Mutations in a minibinder against a Shewanella DP-EP family protein

The binder covers a surface made mostly of beta strands on its target, a DP-EP family protein from Shewanella. Hydrophobic side chains lie there among threonines, serines, histidines and a few charged residues, and the target's N-terminal stretch offers a backbone edge for strand pairing. All the structures and binding effects described here are inferred by computation, and none has been observed in an experiment.

Target sequence: MENTTGHAIFITLTVTLGKNNIPIFSYSNNDEPIIITKKSVITYELSDETEKGLKFIGATFDTPFDGIIDAVTVSNDGQLIHLLDLDQITGKTNFQFVLSNAQNSLMLISKDPQVINREEN

Starting binder sequence: MRYEGSEVKIYDLGKVSEKEAAKEAERLVKEVLKELPKGWVIDVAVALLPSGRFYLIIVMFKIKQ

This is the structural model for those sequences.
């Protein structure tokens, strides 16, 4: 079995309620694309300011089989979501997080973060 | 919970059974915990990739005081 240290990327997703109770999604990387040049795990931490008890359920992808993100996992408490990116395929992918409220009765879809896999320079 | 600092270890466990992957993941997690600095915690995931290979992800965070 091969052991390798990966690159860790940590982003905070903040969710607030705006005008007319519309969820507003704000990323600590200021919506910049995430550039991957080597094996990485991209971790999003949820900062829920809605008081609805939000938690991550998963992610959806515009092109789910492009091979750019290799796996998605959610922590047991729903407060972290991890994207495994082995950087084996160059390209761009867009995805959305799916969140639920505390009662698991409604779901929210985040705005579209983007990951770009590139070869090392 | 608020964190600062993070590191990750990514292990290719290979094309093995789920039982074998879980056993090896447990061993690796124990080794990481032995060397984990005080004030750090981990989050662990095992994923089966489309290639048929299991991967272990250990994400390590420093707890913000």
């Amino acid at each position: 079995m091969e052991n390798t240290t990966g690159h860790a990327i940590f982003i905070t997703l903040t969710v607030t309620l705006g005008k007319n109770n519309i969820p507003i999604f704000s990323y600590s990387n200021n919506d910049e694309p995430i550039i991957i040049t080597k094996k990485s795990v991209i971790t999003y931490e949820l900062s829920d300011e809605t008081e609805k008890g939000l938690k991550f359920i998963g992610a959806t992808f515009d092109t789910p089989f492009d091979g750019i993100i290799d796996a998605v996992t959610v922590s047991n408490d729903g407060q972290l979501i991890h994207l495994l990116d082995l950087d084996q395929i160059t390209g761009k992918t867009n995805f959305q997080f799916v969140l639920s409220n505390a009662q698991n009765s409604l779901m929210l879809i985040s705005k579209d973060p983007q990951v770009i896999n590139r070869e090392e320079n | 919970m608020r964190y600062e600092g993070s590191e990750v270890k990514i292990y290719d466990l290979g094309k093995v059974s789920e039982k074998e992957a879980a056993k090896e993941a447990e061993r690796l997690v124990k080794e990481v915990l032995k060397e984990l600095p005080k004030g750090w915690v981990i989050d662990v995931a095992v994923a089966l990739l489309p290639s048929g290979r299991f991967y272990l992800i250990i994400v390590m965070f420093k707890i913000k005081q």

The binder has 65 residues. Its first strand pairs with the target's N-terminal stretch, with backbone hydrogen bonds from binder V8, I10 and D12 to target G6, T4 and E2, respectively. Its second and third strands lay their side chains across the target's sheet, around V41, H82 and L84. Every mutation below is in the binder, and each mutant is built on and compared with the best design so far, initially the starting sequence.

1. What happens with Y11Q+E24R, which changes the first strand and reverses a charge on the helix? Prediction: Computed binding is essentially unchanged, and the starting design stays. Binder Y11 rests against target N3, whereas the glutamine lies against T4. Binder E24 touches target M1, but the arginine finds no lasting partner. Elsewhere, binder K9 gains contact with target T4 and binder D43 loses its packing against target H82. These shifts may be minor, or may offset one another.

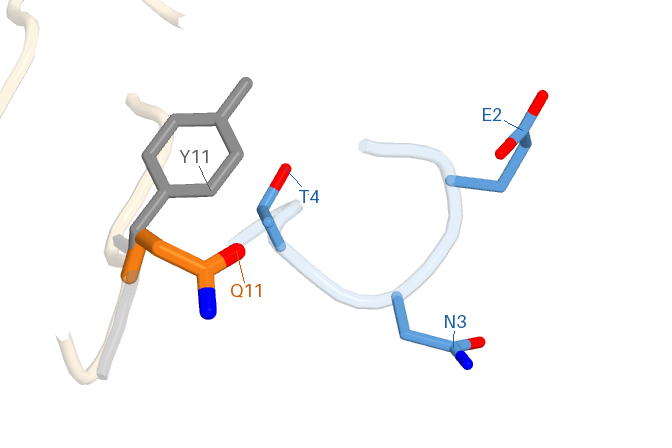
Y11Q is shown beside target E2, N3 and T4, with the old side chain in gray, the new one in orange and target residues in blue. Dashes in these pictures mark polar contacts in a single prediction; the discussion ignores those that don't recur across predictions.

2. How does A47V, in the second strand, fare? Prediction: The mutant comes out ahead in the prediction and becomes the best design so far. The alanine only grazes target A71 and T73, while the valine settles against A71. A small target side chain leaves room opposite it, and valine's extra methyl groups probably fill that room. Valine also favors strand conformations, which may contribute. A47V is carried forward.

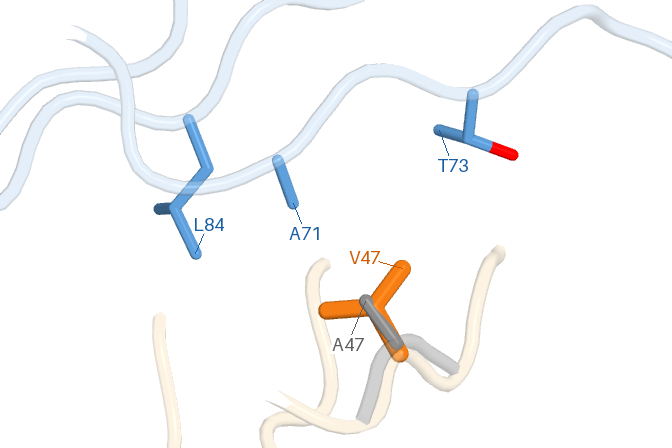
A47V is shown with target A71, T73 and L84.

3. What follows from I10M+V59Q, in the first and third strands? Prediction: The pair is predicted to diminish binding greatly and is dropped. Binder I10 sits among target K39, S40, V41 and L84. Methionine keeps these neighbors and the backbone bond to T4, and also reaches G6. Glutamine at 59 retains valine's contact with target H82, adding contact with V41 and a hydrogen bond to T43. However, binder Y55 loses target L84, and binder I57 loses target V41. The longer side chains may disturb nearby hydrophobic packing, though neither mutation can be blamed separately.

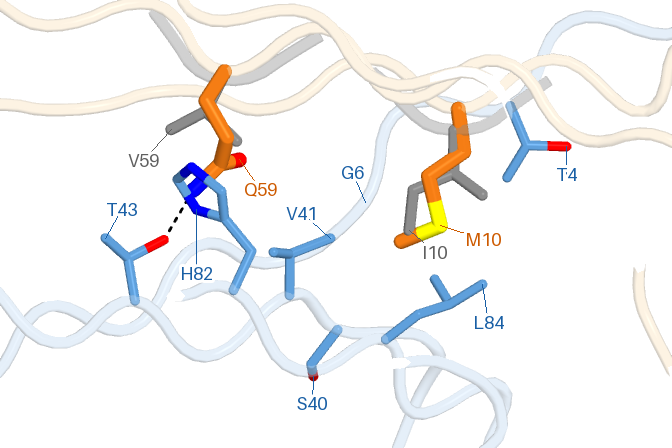
I10M+V59Q appears among target T4, G6, S40, V41, T43, H82 and L84.

4. Does the hydroxyl added by F54Y, in the third strand, make a difference? Prediction: Modelled binding stays about level, so F54 remains. Neither ring has a persistent contact with the target, which probably explains the tolerance. Binder F61 picks up contact with target T43, with no evident benefit.

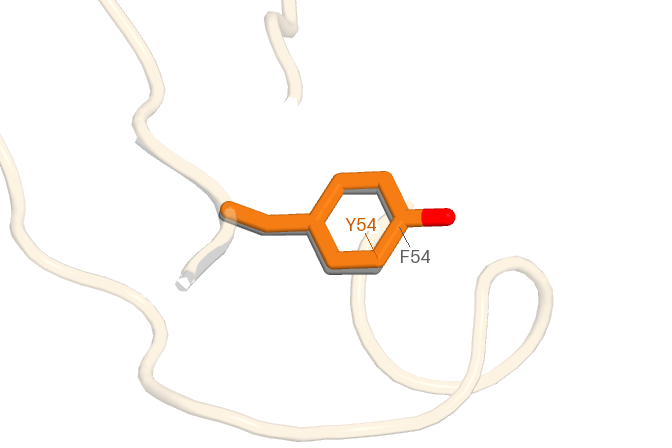
F54Y is shown with no target residue near enough to draw.

5. What if Y3G removes a side chain from the binder's N-terminal loop? Prediction: The mutant is predicted to bind about as tightly as the best design so far, which keeps its place. The tyrosine lies against target F10 and E45, and glycine gives up these contacts. Meanwhile, binder S6 and V59 come into contact with F10, which may compensate for the missing ring.

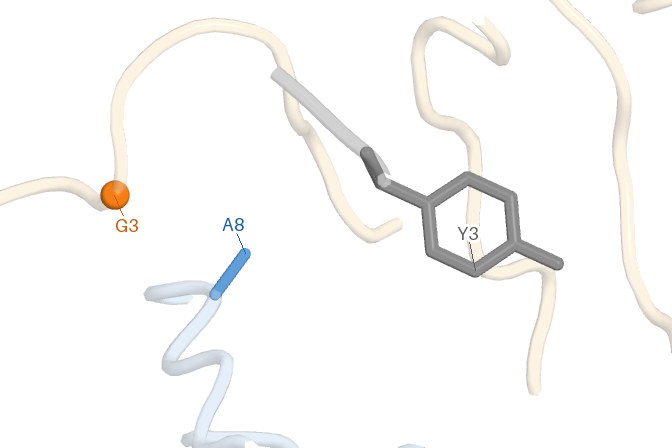
Y3G is shown near target A8, with the old binder superimposed on the new pose.

6. And R2K, which exchanges one positive side chain for another in that loop? Prediction: Expected binding is much the same, and R2 is retained. The arginine residue makes a hydrogen bond, involving backbone, with target E45, whereas lysine only brushes E45. That bond seems to contribute little.

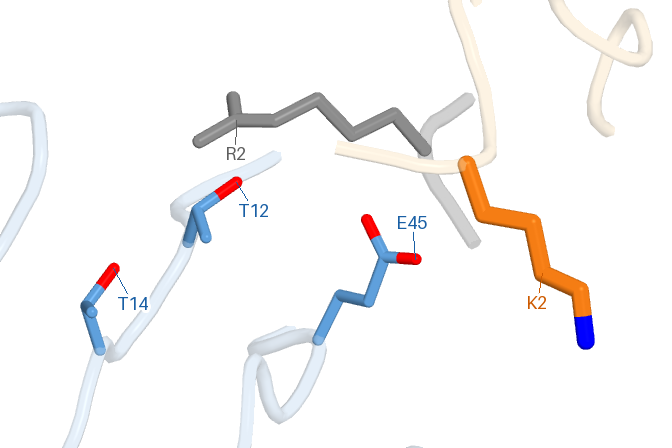
R2K appears alongside target T12, T14 and E45.

7. What does D12E do by lengthening an acidic side chain in the first strand? Prediction: It comes out neither ahead nor behind in the prediction and is not adopted. In the model of the best design so far, D12 makes only glancing contact with target M1, and glutamate does likewise. Binder F61 again gains target T43. With the charge preserved and so little contact, the extra length apparently matters little.

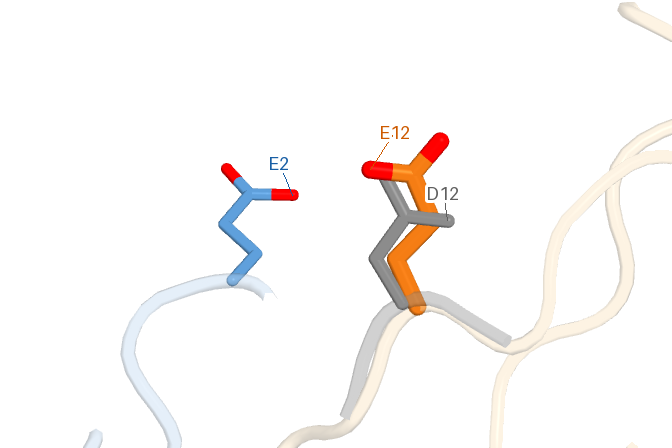
D12E is shown next to target E2.

8. Where does L13V+L49F, in the first and second strands, leave the design? Prediction: This mutant falls far behind in the prediction, and both leucines stay. Either residue at 13 only skims target M1. Binder L49 lies against target D70 and L84, and phenylalanine keeps these contacts while extending to L86. Binder F61 also gains target T43. No lost contact explains the result, and this pair alone cannot say which mutation is responsible.

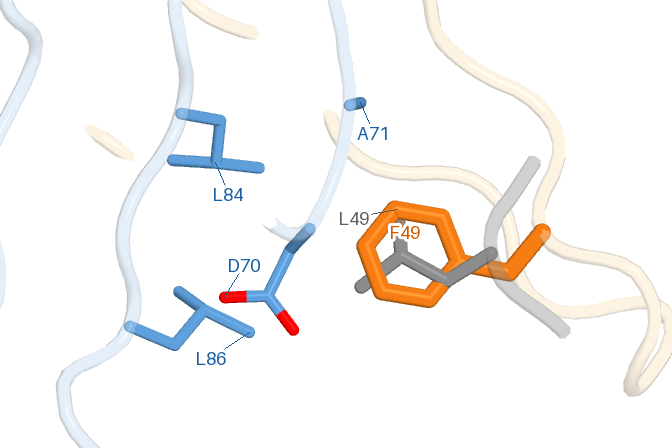
L49F is shown with target D70, A71, L84 and L86.

9. What is the effect of I10Y, an aromatic ring in the first strand? Prediction: Predicted binding is sharply reduced, and the mutation is set aside. Tyrosine preserves the backbone bond to target T4 and the contacts with K39, V41 and L84. It loses S40, but rests against T4 and G6 and forms a hydrogen bond to the K39 backbone. Binder E7 also meets target T5. The site probably suits isoleucine's compact, branched shape, and new contacts need not make up for a poorer fit.

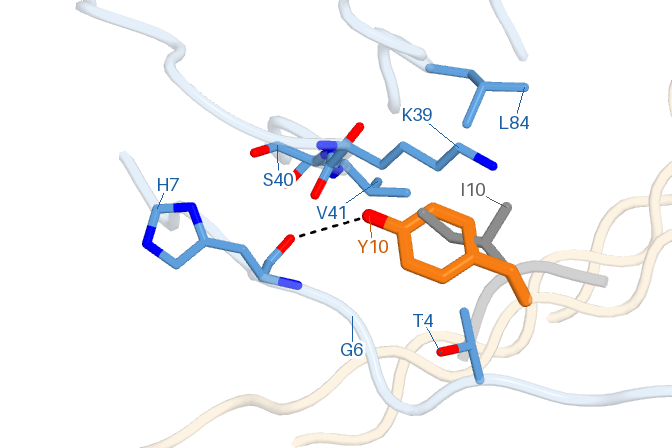
I10Y appears among target T4, G6, H7, K39, S40, V41 and L84.

10. How about I10T+Y11L, at adjacent positions in that strand? Prediction: The mutant is predicted to bind more weakly and is not kept. Threonine has a backbone hydrogen bond with target T4 and a hydrogen bond to K39, but lacks isoleucine's packing against K39, S40, V41 and L84. Leucine at 11 gives up target N3 and hardly reaches T4. Lost hydrophobic packing at 10 is a plausible cause, since threonine is branched but smaller and polar, although Y11L may share in the effect.

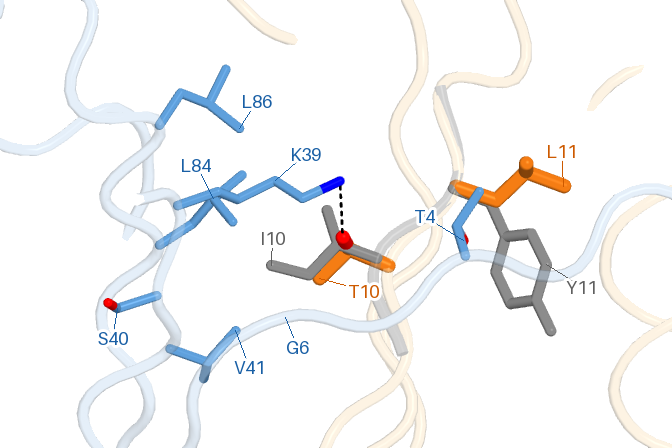
I10T+Y11L is shown with target T4, G6, K39, S40, V41, L84 and L86.

11. What comes of I10Q+V59Q, which places glutamine in the first and third strands? Prediction: Computed binding is greatly reduced, and the best design so far stands. Before the change, binder I10 nestles among target K39, S40, V41 and L84, and binder V59 meets target H82. The mutant cannot be placed reliably on the target, so its contacts are unknown. Burying polar amides in place of hydrocarbon may be costly. Both mutants containing V59Q fare very poorly, but each also alters position 10.

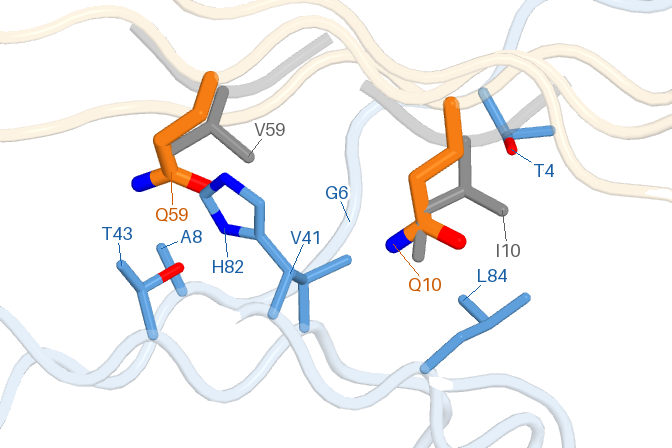
I10Q+V59Q is drawn with target T4, G6, A8, V41, T43, H82 and L84.

12. Does M1D+Y55F, at the N-terminus and in the third strand, shift the balance? Prediction: Predicted binding holds roughly steady, and neither mutation is carried forward. Binder residue 1 trades a faint touch on target E45 for one on T12. Phenylalanine at 55 covers target L84 and L86 as tyrosine does, suggesting that the hydroxyl is dispensable against these leucines. Binder S6 and V59 also gain contact with target F10.

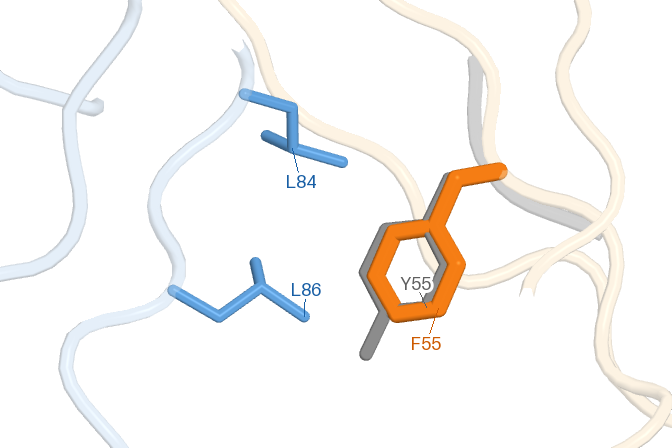
Y55F appears beside target L84 and L86.

13. What happens when D43T replaces an acid in the second strand? Prediction: The change is predicted to diminish binding severely, so D43 stays. Aspartate lies against target S75 and H82 and forms a hydrogen bond with the histidine. Threonine retains only a marginal touch on H82. A carboxylate is a good acceptor for a histidine NH, and threonine's neutral hydroxyl, held closer to the backbone, probably cannot take its place.

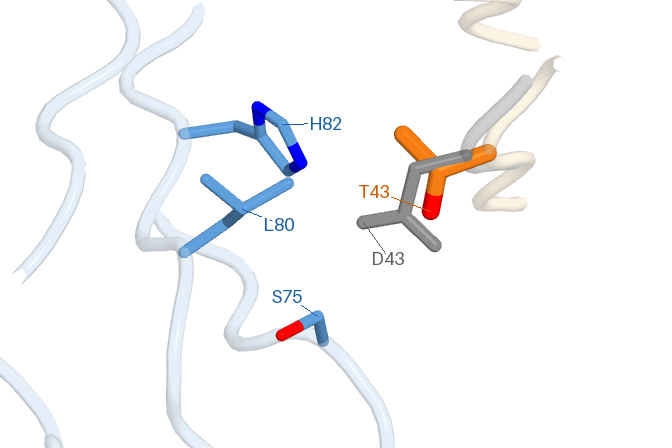
D43T is shown with target S75, L80 and H82.

14. What does L49F do on its own? Prediction: The mutant is predicted to bind far more weakly, and L49 is kept. As in mutant 8, this second-strand ring maintains leucine's contacts with target D70 and L84 and adds L86. L49F is therefore sufficient for a large predicted loss without L13V. The contacts do not reveal why, though the rigid ring may fit awkwardly.

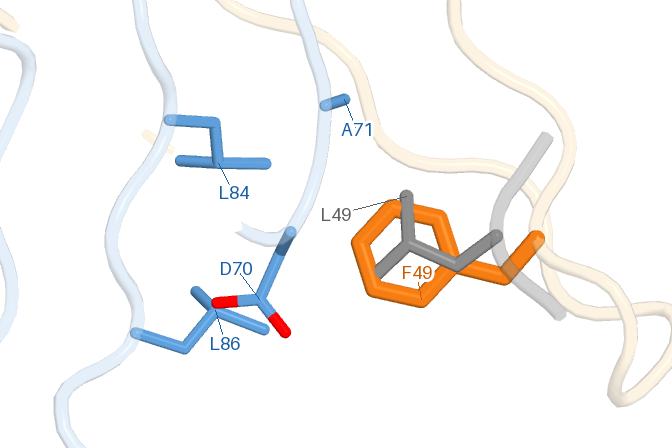
L49F appears opposite target D70, A71, L84 and L86.

15. How does K9Q, which removes a charge from the first strand, compare? Prediction: Modelled binding is practically unchanged, leaving the best design so far in place. Lysine has only slight contact with target N3, T4 and T5, and glutamine only with T4, so the charge seems unimportant here. New contacts from binder L28 to target M1 and from binder F61 to target T43 bring no net advantage.

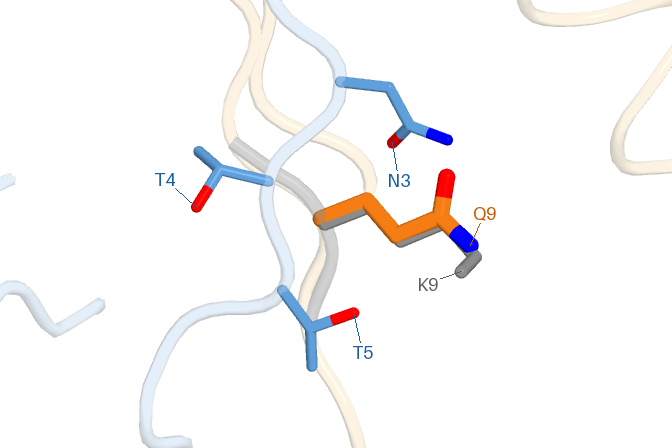
K9Q is shown near target N3, T4 and T5.

16. What results from I57L+F61L, both in the third strand? Prediction: The pair is predicted to boost binding greatly, and this mutant becomes the best design so far. Leucine at 57 meets target V41 and L84, as isoleucine does. Leucine at 61 keeps phenylalanine's contact with target L80 and adds F10. In the N-terminal loop, binder M1 now rests against target T12 and S47, and binder R2 forms a salt bridge with target D77. Binder V8 loses target H7. The leucines may let the sheets seat together more comfortably, but the credit cannot be divided between them.

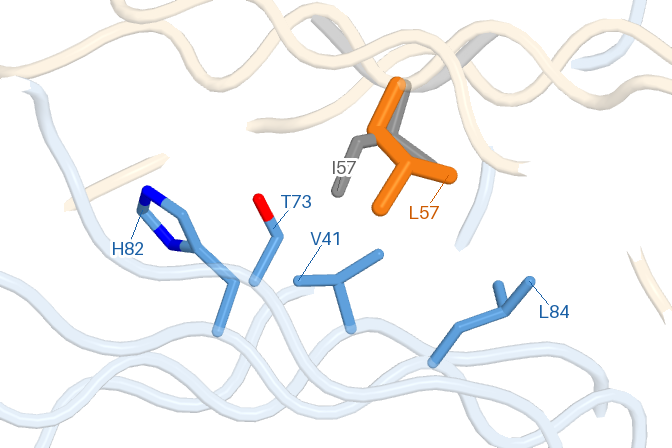
I57L is shown with target V41, T73, H82 and L84.

The best design overall carries A47V+I57L+F61L. It is predicted to bind far more tightly than the starting design, and its interface is modelled with confidence.

Final binder sequence: MRYEGSEVKIYDLGKVSEKEAAKEAERLVKEVLKELPKGWVIDVAVVLLPSGRFYLLIVMLKIKQ

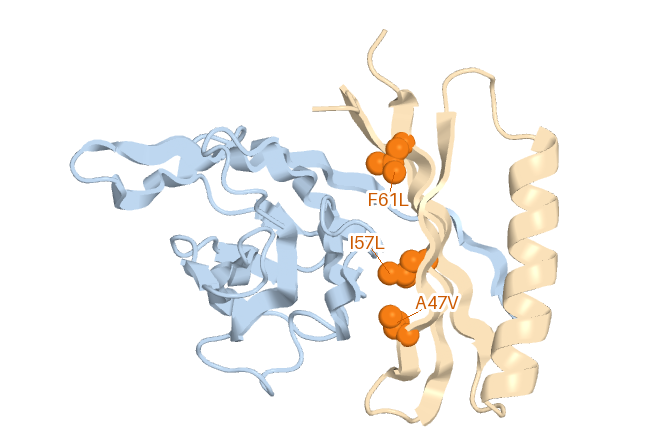
The whole final complex shows the target in pale blue and the binder in pale orange, with side chains that differ from the start as orange spheres.

What, then, does this target want from a binder? The predictions favor a strand paired with its N-terminal stretch, through binder V8 and I10, next to a face of medium-sized aliphatic side chains. On that face they favor isoleucine at 10 against target V41 and L84, valine at 47 against A71, and leucine at 49 against D70 and L84. They also favor leucines at 57 and 61, taken together, spanning target V41, L84, F10 and L80. Target H82 is met by a hydrogen-bonding aspartate at 43 and by valine at 59, while either tyrosine or phenylalanine serves at 55.

The mutations tried at binder positions 1, 2, 3, 9, 12, 24 and 54 leave predicted binding about the same. The predictions argue against aromatic rings at 10 or 49, against threonine at 43 and, less certainly because the mutations come in pairs, against polar side chains at 10 and 59. On this surface, the shape of a side chain appears to matter more than how many neighbors it reaches.